Substitutions in a nanobody against a Trm112 family protein

Target, a Trm112 family protein from Gammaproteobacteria: MDPRLLEILCCPITRRPLQELKSEVLDRVNKAIASGKVRNHGGAEIHESLAGALVTTDGDLVYPVRDGVPVLLEEECIHWAAFND

Starting nanobody, numbered sequentially along the chain: QVQLQESGGGLVEAGGSLRLSCLGSGLFSSLNAVGWFRQAPGKEREFVASIQKYDGSTNYADSVKGRFTISRDNAKNTVYLQMSSLKPEDTAVYYCAGLKSIYSLVWGQGTQVTVSS

Structure prediction before any mutation:
Amino acid sequence: MDPRLLEILCCPITRRPLQELKSEVLDRVNKAIASGKVRNHGGAEIHESLAGALVTTDGDLVYPVRDGVPVLLEEECIHWAAFND
Amino acid sequence: QVQLQESGGGLVEAGGSLRLSCLGSGLFSSLNAVGWFRQAPGKEREFVASIQKYDGSTNYADSVKGRFTISRDNAKNTVYLQMSSLKPEDTAVYYCAGLKSIYSLVWGQGTQVTVSS
Repeated sequence: MDPRLLEILCCPITRRPLQELKSEVLDRVNKAIASGKVRNHGGAEIHESLAGALVTTDGDLVYPVRDGVPVLLEEECIHWAAFND
Repeated sequence: QVQLQESGGGLVEAGGSLRLSCLGSGLFSSLNAVGWFRQAPGKEREFVASIQKYDGSTNYADSVKGRFTISRDNAKNTVYLQMSSLKPEDTAVYYCAGLKSIYSLVWGQGTQVTVSS
């Protein structure tokens, strides 16, 4: 990924920089989604696997990427650090 | 497709102000974010400022915080960079970039800003 793509974006909640969610973590997120245990910040259950995602540099707030478009909305993010247990 | 064209560059004295414009044509509204980068002679292109589509959130490089303001006028398909308190170190070619997707940036051709002492 071109690093300048990431410099244009920031987390809408924290204003922190974003990075591409690495494939190993994305696989873990998708396994959690498949188990039916994932809700986004807005409270909606997530049922579809993610083709890609962006995450804050601390690894906590995950934003889906749909059809190459980053969904940078507060209600759409997944609090991954809290779920990681 | 979307094309970007910068304007508003020029020669300005230190301490002065300029406003750069980035005019988009085509599917400008499809850009998820728009940003400004700059490149001084002999240096790498560096991030200056950005504005996000969804909520209008802005981000700035530390070197320009408090001096530069980015804004977006969707009715005119234009993003502005208001520059004030300009320094000779701000001399560069300024590029507008639009984020089509996490895989693709669209670049303008650049506009020269020269800050004389």

All structures and binding changes here are computed predictions, not laboratory measurements.

Q: Could Asn32→Met/Gln52→Tyr weaken the starting nanobody's interaction with the target?

A: Yes, it is predicted to weaken it, so the starting design remains the reference, the best so far and the base for each variant. In CDR1, Met32 rests against target Val69 and Pro70, which asparagine only grazed. In CDR2, Tyr52 trades glutamine's hydrogen bond to the target Cys10 backbone for backbone bonds at Pro70 and Leu72. Binder Leu99 loses Pro70, so the larger side chains may be crowding it out.

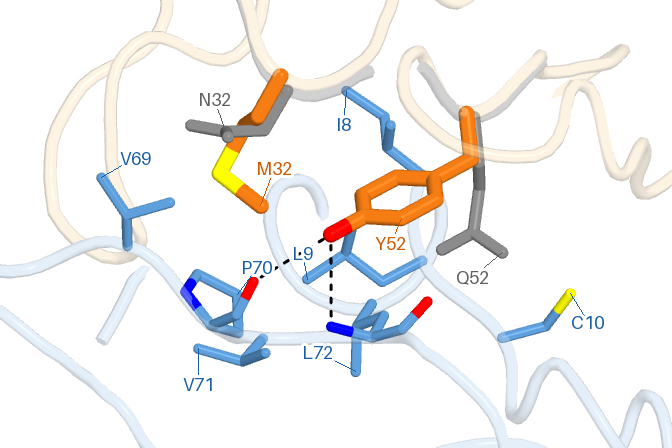
Asn32→Met/Gln52→Tyr near target Cys10, Val69, Pro70 and Leu72, with old side chains in gray, new ones in orange and target residues in blue. In every panel, a dashed line is a polar contact in that particular model; the discussion ignores those that don't recur across predictions.

Q: Does the Ser50→Lys/Gln52→Glu variant bind more tightly than the reference?

A: No; predicted binding is far weaker, and the variant cannot be placed reliably on the target. In the reference, these CDR2 residues hydrogen-bond to the backbone of target Ile8 and Cys10. Burying two charges against this largely nonpolar stretch is probably costly, and lysine needs much more room than serine.

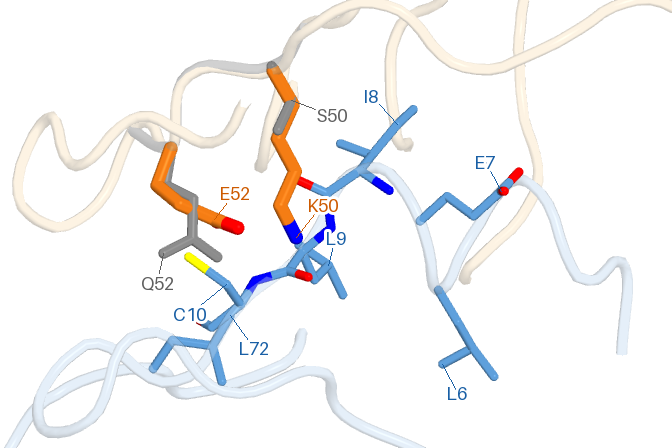
Ser50→Lys/Gln52→Glu laid onto the earlier design's pose, beside target Ile8, Leu9 and Cys10.

Q: Up, down, or flat: binding after Ser50→Thr/Ser57→Tyr?

A: Flat, by prediction, and the reference stays. Thr50 keeps a hydroxyl and, like serine, bonds to the target Ile8 backbone. Tyr57, also in CDR2, lies against target Cys10 and Arg15, where serine made little contact. Binder Asp55 gains a salt bridge to Arg15, but binder Thr58 loses its backbone bond to that residue, and the Gln52 bond shifts from Cys10 to Ile8. Gains and losses seem to cancel.

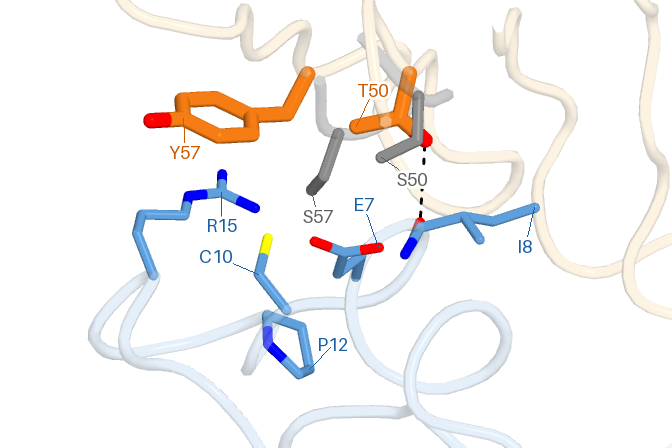
Ser50→Thr/Ser57→Tyr with target Ile8, Cys10, Pro12 and Arg15.

Q: How does Asn32→Val/Leu99→His rate as a modification?

A: Beneficial, the prediction says, and this variant becomes the reference. In CDR3, His99 keeps leucine's contacts with target Leu5, Leu9 and Pro70, adds Ile8, and hydrogen-bonds to the Leu5 backbone. Its ring can both cover nonpolar surface and satisfy a backbone group, which plausibly suits this spot. Val32 touches the target only lightly, as asparagine did, though its share of the gain cannot be separated. Binder Phe47 and Leu105 also pick up Ile8.

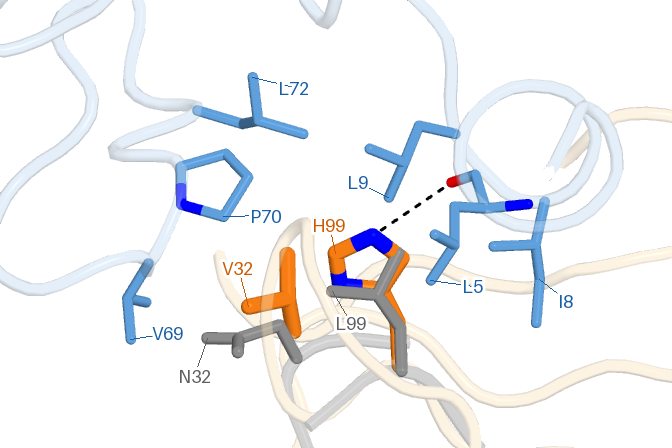
Asn32→Val/Leu99→His among target Leu5, Ile8, Leu9, Pro70 and Leu72.

Q: Is Asp55→Met/Ser104→Gln likely to be harmful to binding?

A: No, it is expected to help, and both substitutions are carried into the new reference. In CDR2, Asp55 only brushed target Pro12, whereas Met55 settles against Pro12 and Glu74. A flexible, uncharged side chain probably fits better than an acid between a proline and a glutamate. Gln104 in CDR3 stays marginal to target Leu5, like the serine it replaces. The contacts point toward Met55, but neither substitution is tested alone.

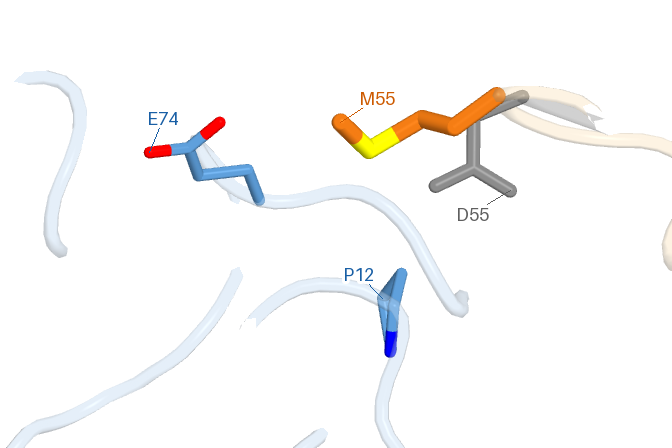
Asp55→Met beside target Pro12 and Glu74.

Q: Would Gln52→Phe/Tyr54→Phe make the binder better?

A: Probably not; it looks far worse in the prediction, with no trustworthy bound arrangement. Phenylalanine cannot make the hydrogen bond from binder Gln52 to target Cys10, and its rigid ring may be too bulky there. Binder Tyr54, which lies against target Leu73, loses its hydroxyl. Either CDR2 change could be responsible.

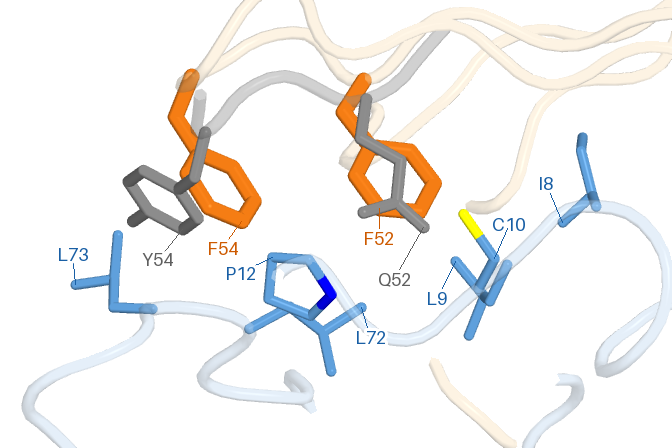
Gln52→Phe/Tyr54→Phe near target Cys10, Pro12, Leu72 and Leu73.

Q: Could His99→Leu/Leu105→Tyr weaken the interaction?

A: Yes, the predicted loss is large. With leucine back at binder position 99, the hydrogen bond to target Leu5 disappears, and of four packing partners only Leu9 remains. Further along CDR3, Leu105 covered target Arg4, Leu5 and Ile8, but Tyr105 reaches only Leu5. Framework Phe37 also loses Arg4. Together the substitutions appear to loosen the hold on the target's first helix.

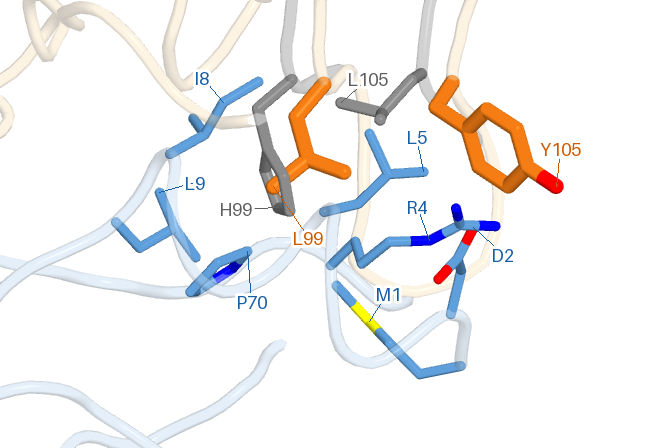
His99→Leu/Leu105→Tyr with target Arg4, Leu5, Ile8 and Leu9.

Q: Does the Tyr54→Phe/Lys100→Arg variant bind more tightly than the reference?

A: No; modelled binding is much weaker. Phe54 still meets target Leu73, and Arg100 in CDR3 only skims target Val69, as lysine did. Binder His99 loses Pro70 while binder Val32 gains it. These small shifts do not explain so large a drop.

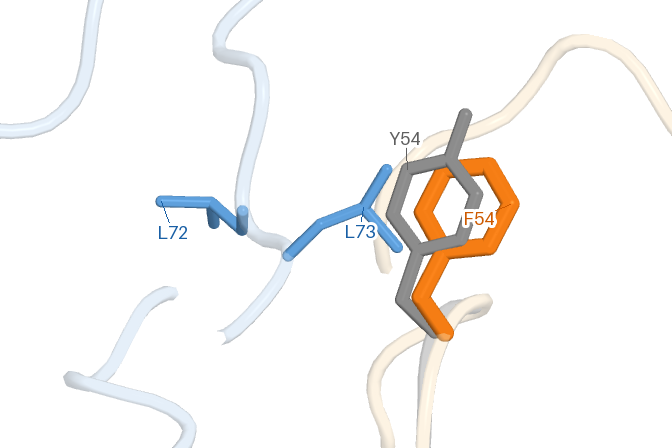
Tyr54→Phe next to target Leu72 and Leu73.

Q: Up, down, or flat: binding after Ser101→Ile/Ile102→Trp?

A: Sharply down, by prediction. In CDR3, Ile101 gains a contact with target Val69 that serine lacked. Ile102 had nestled among target Met1, Val65, Gly68 and Pro70, whereas Trp102 touches only Asp67 and Gly68, although its backbone bond to Gly68 survives. The indole may be too large for that niche. Binder His99 also loses its bond to Leu5, suggesting that the whole loop sits differently.

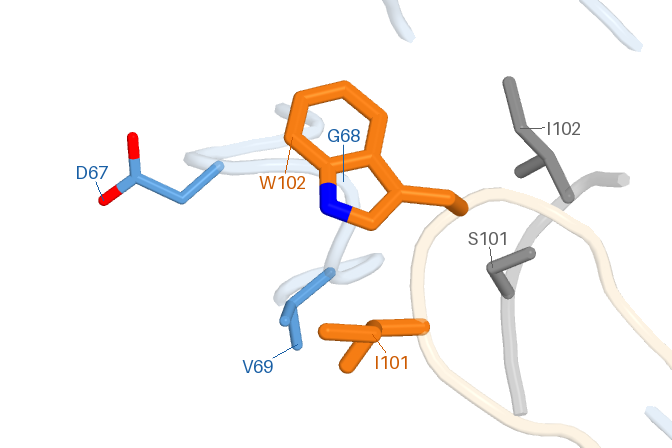
Ser101→Ile/Ile102→Trp with target Asp67, Gly68 and Val69, the old binder laid onto the new pose.

Q: How does Tyr54→Phe/Ser57→Phe rate as a modification?

A: Very harmful, according to the prediction. Phe54 keeps target Leu73 and adds Leu72, which binder Val32 gives up for Pro70. Phe57 leans on target Pro12 and Arg15, where serine had little contact. The contacts offer no clear cause. A ring at position 57 was tolerated earlier, while every variant containing Phe54 has fared badly, so the tyrosine hydroxyl may matter, though its removal is never isolated.

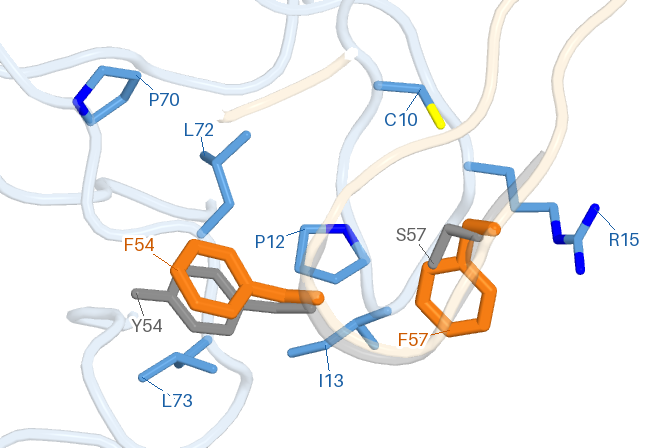
Tyr54→Phe/Ser57→Phe with target Pro12, Arg15, Leu72 and Leu73.

Q: Is Ser50→Phe/Gln52→Phe likely to be harmful to binding?

A: Yes, it is predicted to be severely harmful, and no dependable complex emerges. The binder gives up its side-chain hydrogen bonds to the backbone of target Ile8 and Cys10. Two rings probably cannot fit where CDR2 approaches the target so closely. Position 50 has accepted threonine, but variants with lysine or phenylalanine there lose a reliable fit, each alongside a change at 52.

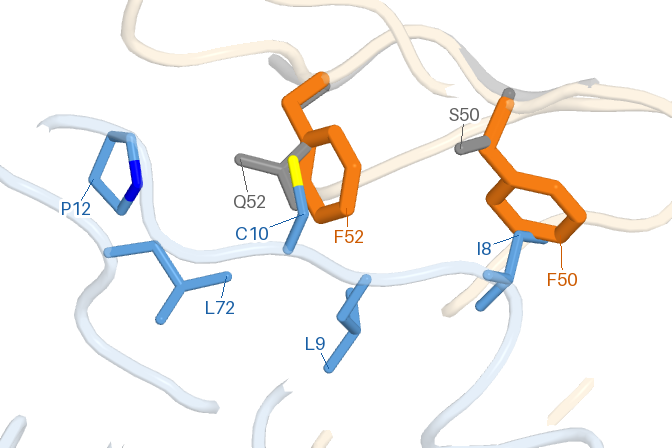
Ser50→Phe/Gln52→Phe laid onto the earlier design's pose, near target Ile8, Leu9 and Cys10.

Q: Would Asn59→Trp/Ile102→Ser make the binder better?

A: Probably not; predicted binding is worse. In CDR2, Trp59 keeps asparagine's contact with target Cys10 and adds Pro17 and a hydrogen bond to the Glu7 backbone. Ser102 retains the backbone bond to target Gly68 and makes a second bond there, but loses all of isoleucine's packing, including Met1, Val65 and Pro70. The extra hydrogen bonds apparently do not repay the lost nonpolar contact.

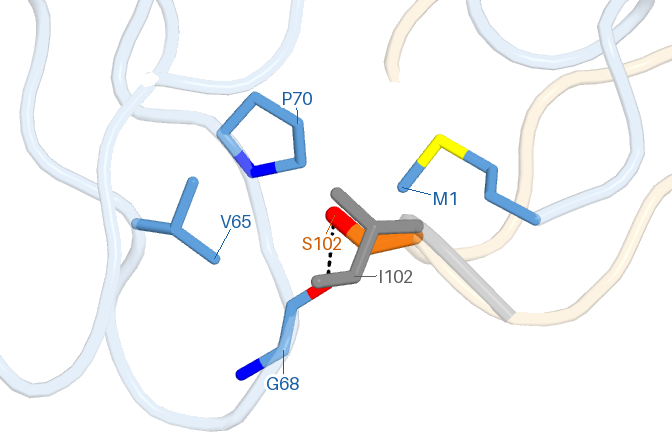
Ile102→Ser with target Met1, Val65, Gly68 and Pro70.

Q: Could Ala97→Leu/Leu105→Met weaken the interaction?

A: Yes, it is expected to weaken it greatly, leaving the binding position uncertain. Ala97, at the base of CDR3, sits just within reach of target Ile8, and leucine may overfill that space. Methionine is nonpolar like Leu105, but may match the shape of target Arg4, Leu5 and Ile8 less well. Without a reliable structure, both explanations are tentative.

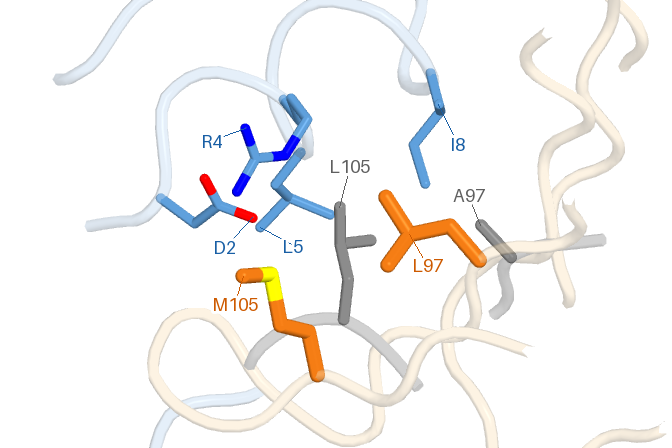
Ala97→Leu/Leu105→Met near target Arg4, Leu5 and Ile8.

Q: Does the Val32→Leu/Tyr54→Glu variant bind more tightly than the reference?

A: No; computed binding is far weaker. Leu32 contacts target Leu9 and Pro70 in place of valine's Leu72. Glu54 still touches target Leu73, but a carboxylate is a poorer partner for leucine than an aromatic ring, and it may be repelled by target Glu74 nearby. That is a plausible cause, though the longer side chain at 32 could contribute.

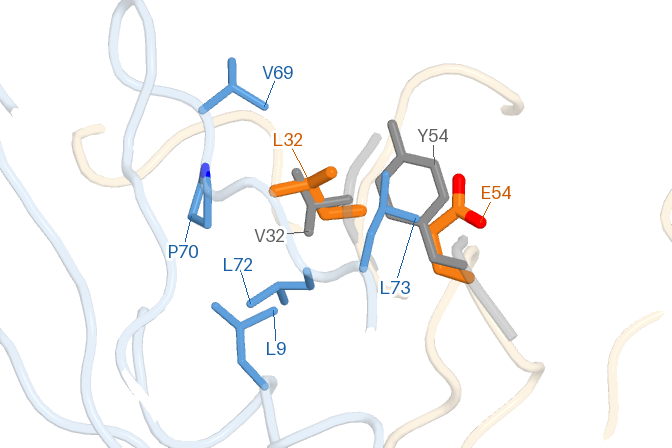
Val32→Leu/Tyr54→Glu with target Leu9, Pro70, Leu72 and Leu73.

Q: Up, down, or flat: binding after Asn59→Ile/Ala97→Ile?

A: Down by a wide margin in the prediction. Ile59 extends asparagine's Cys10 contact to target Ile8 and Leu9, but Ile97 has no lasting contact with the target. Binder Leu105 loses Ile8, and binder Val32 loses Leu72. As with leucine, extra bulk at position 97 may disturb the seating of CDR3.

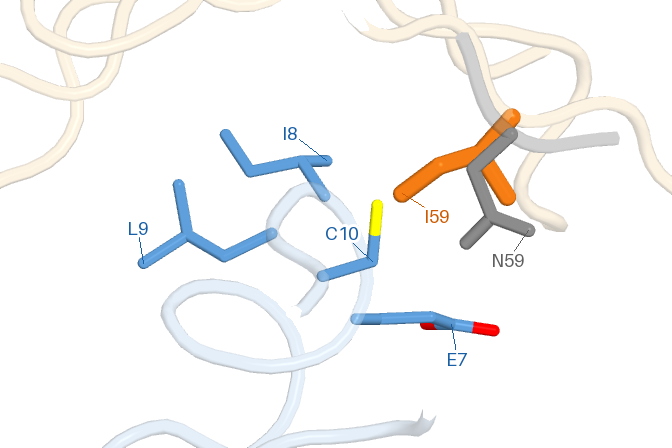
Asn59→Ile beside target Ile8, Leu9 and Cys10.

Q: How does Gln52→Leu/Ser57→Thr rate as a modification?

A: Beneficial, by prediction, and the variant becomes the reference. Leu52 gives up glutamine's hydrogen bond to target Cys10 but fits among Leu9, Cys10, Pro12 and Leu72. This suggests that the bond is dispensable when a nonpolar side chain, smaller than the rings tried earlier, fills the site. Thr57 turns serine's faint contact into a hydrogen bond to the target Pro12 backbone and close contact with Pro12 and Arg15. Binder Met55 also gains Leu73. Both substitutions may contribute.

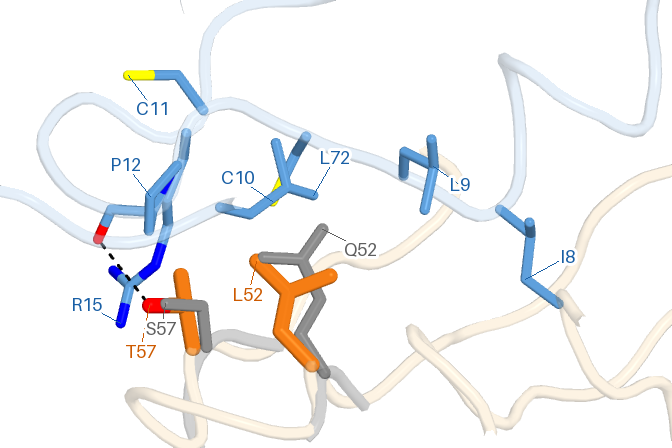
Gln52→Leu/Ser57→Thr among target Leu9, Cys10, Pro12, Arg15 and Leu72.

Q: Which design is best overall?

A: The nanobody carrying Asn32→Val/Gln52→Leu/Asp55→Met/Ser57→Thr/Leu99→His/Ser104→Gln. It is predicted to bind far better than the starting design, with a confidently modelled interface.

Its sequence: QVQLQESGGGLVEAGGSLRLSCLGSGLFSSLVAVGWFRQAPGKEREFVASILKYMGTTNYADSVKGRFTISRDNAKNTVYLQMSSLKPEDTAVYYCAGHKSIYQLVWGQGTQVTVSS

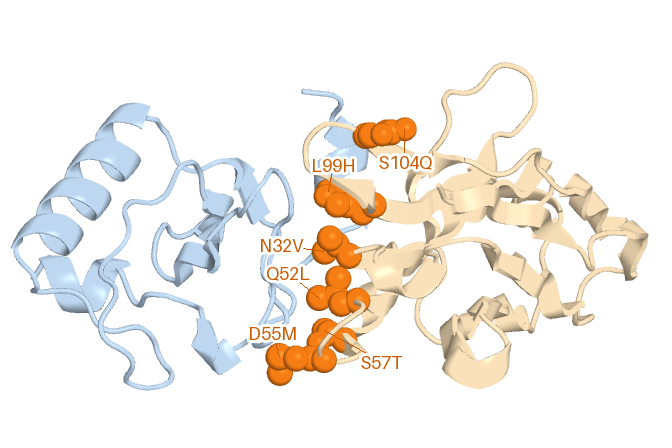
The whole final complex, with the target in pale blue, the binder in pale orange and side chains that differ from the start as orange spheres.

Q: What does this target want from a binder?

A: The predictions favor closely fitted nonpolar side chains, with a few neutral hydrogen bonds to the target's backbone. Because substitutions come in pairs, preferences at single positions are inferences.

At the target's first helix, around Arg4, Leu5 and Ile8, they favor binder His99 for its packing and backbone bond, Leu105, and a small hydroxyl side chain at 50. Framework Phe37, Phe47 and Trp107 also line this helix, but are never varied. Against target Val65, Gly68 and Pro70, they favor a medium-sized aliphatic residue such as binder Ile102.

Across target Leu9 to Arg15 and Leu72 to Glu74, the favored binder residues are compact Val32, Leu52, Tyr54 with its hydroxyl intact, uncharged Met55 and hydrogen-bonding Thr57.

The predictions argue against aromatic rings or charges at binder positions 50 and 52, replacing Tyr54, enlarging Val32 or Ala97, and putting something much larger or smaller at 102. Added contacts alone are no guarantee, since several variants gain them and still have weaker predicted binding.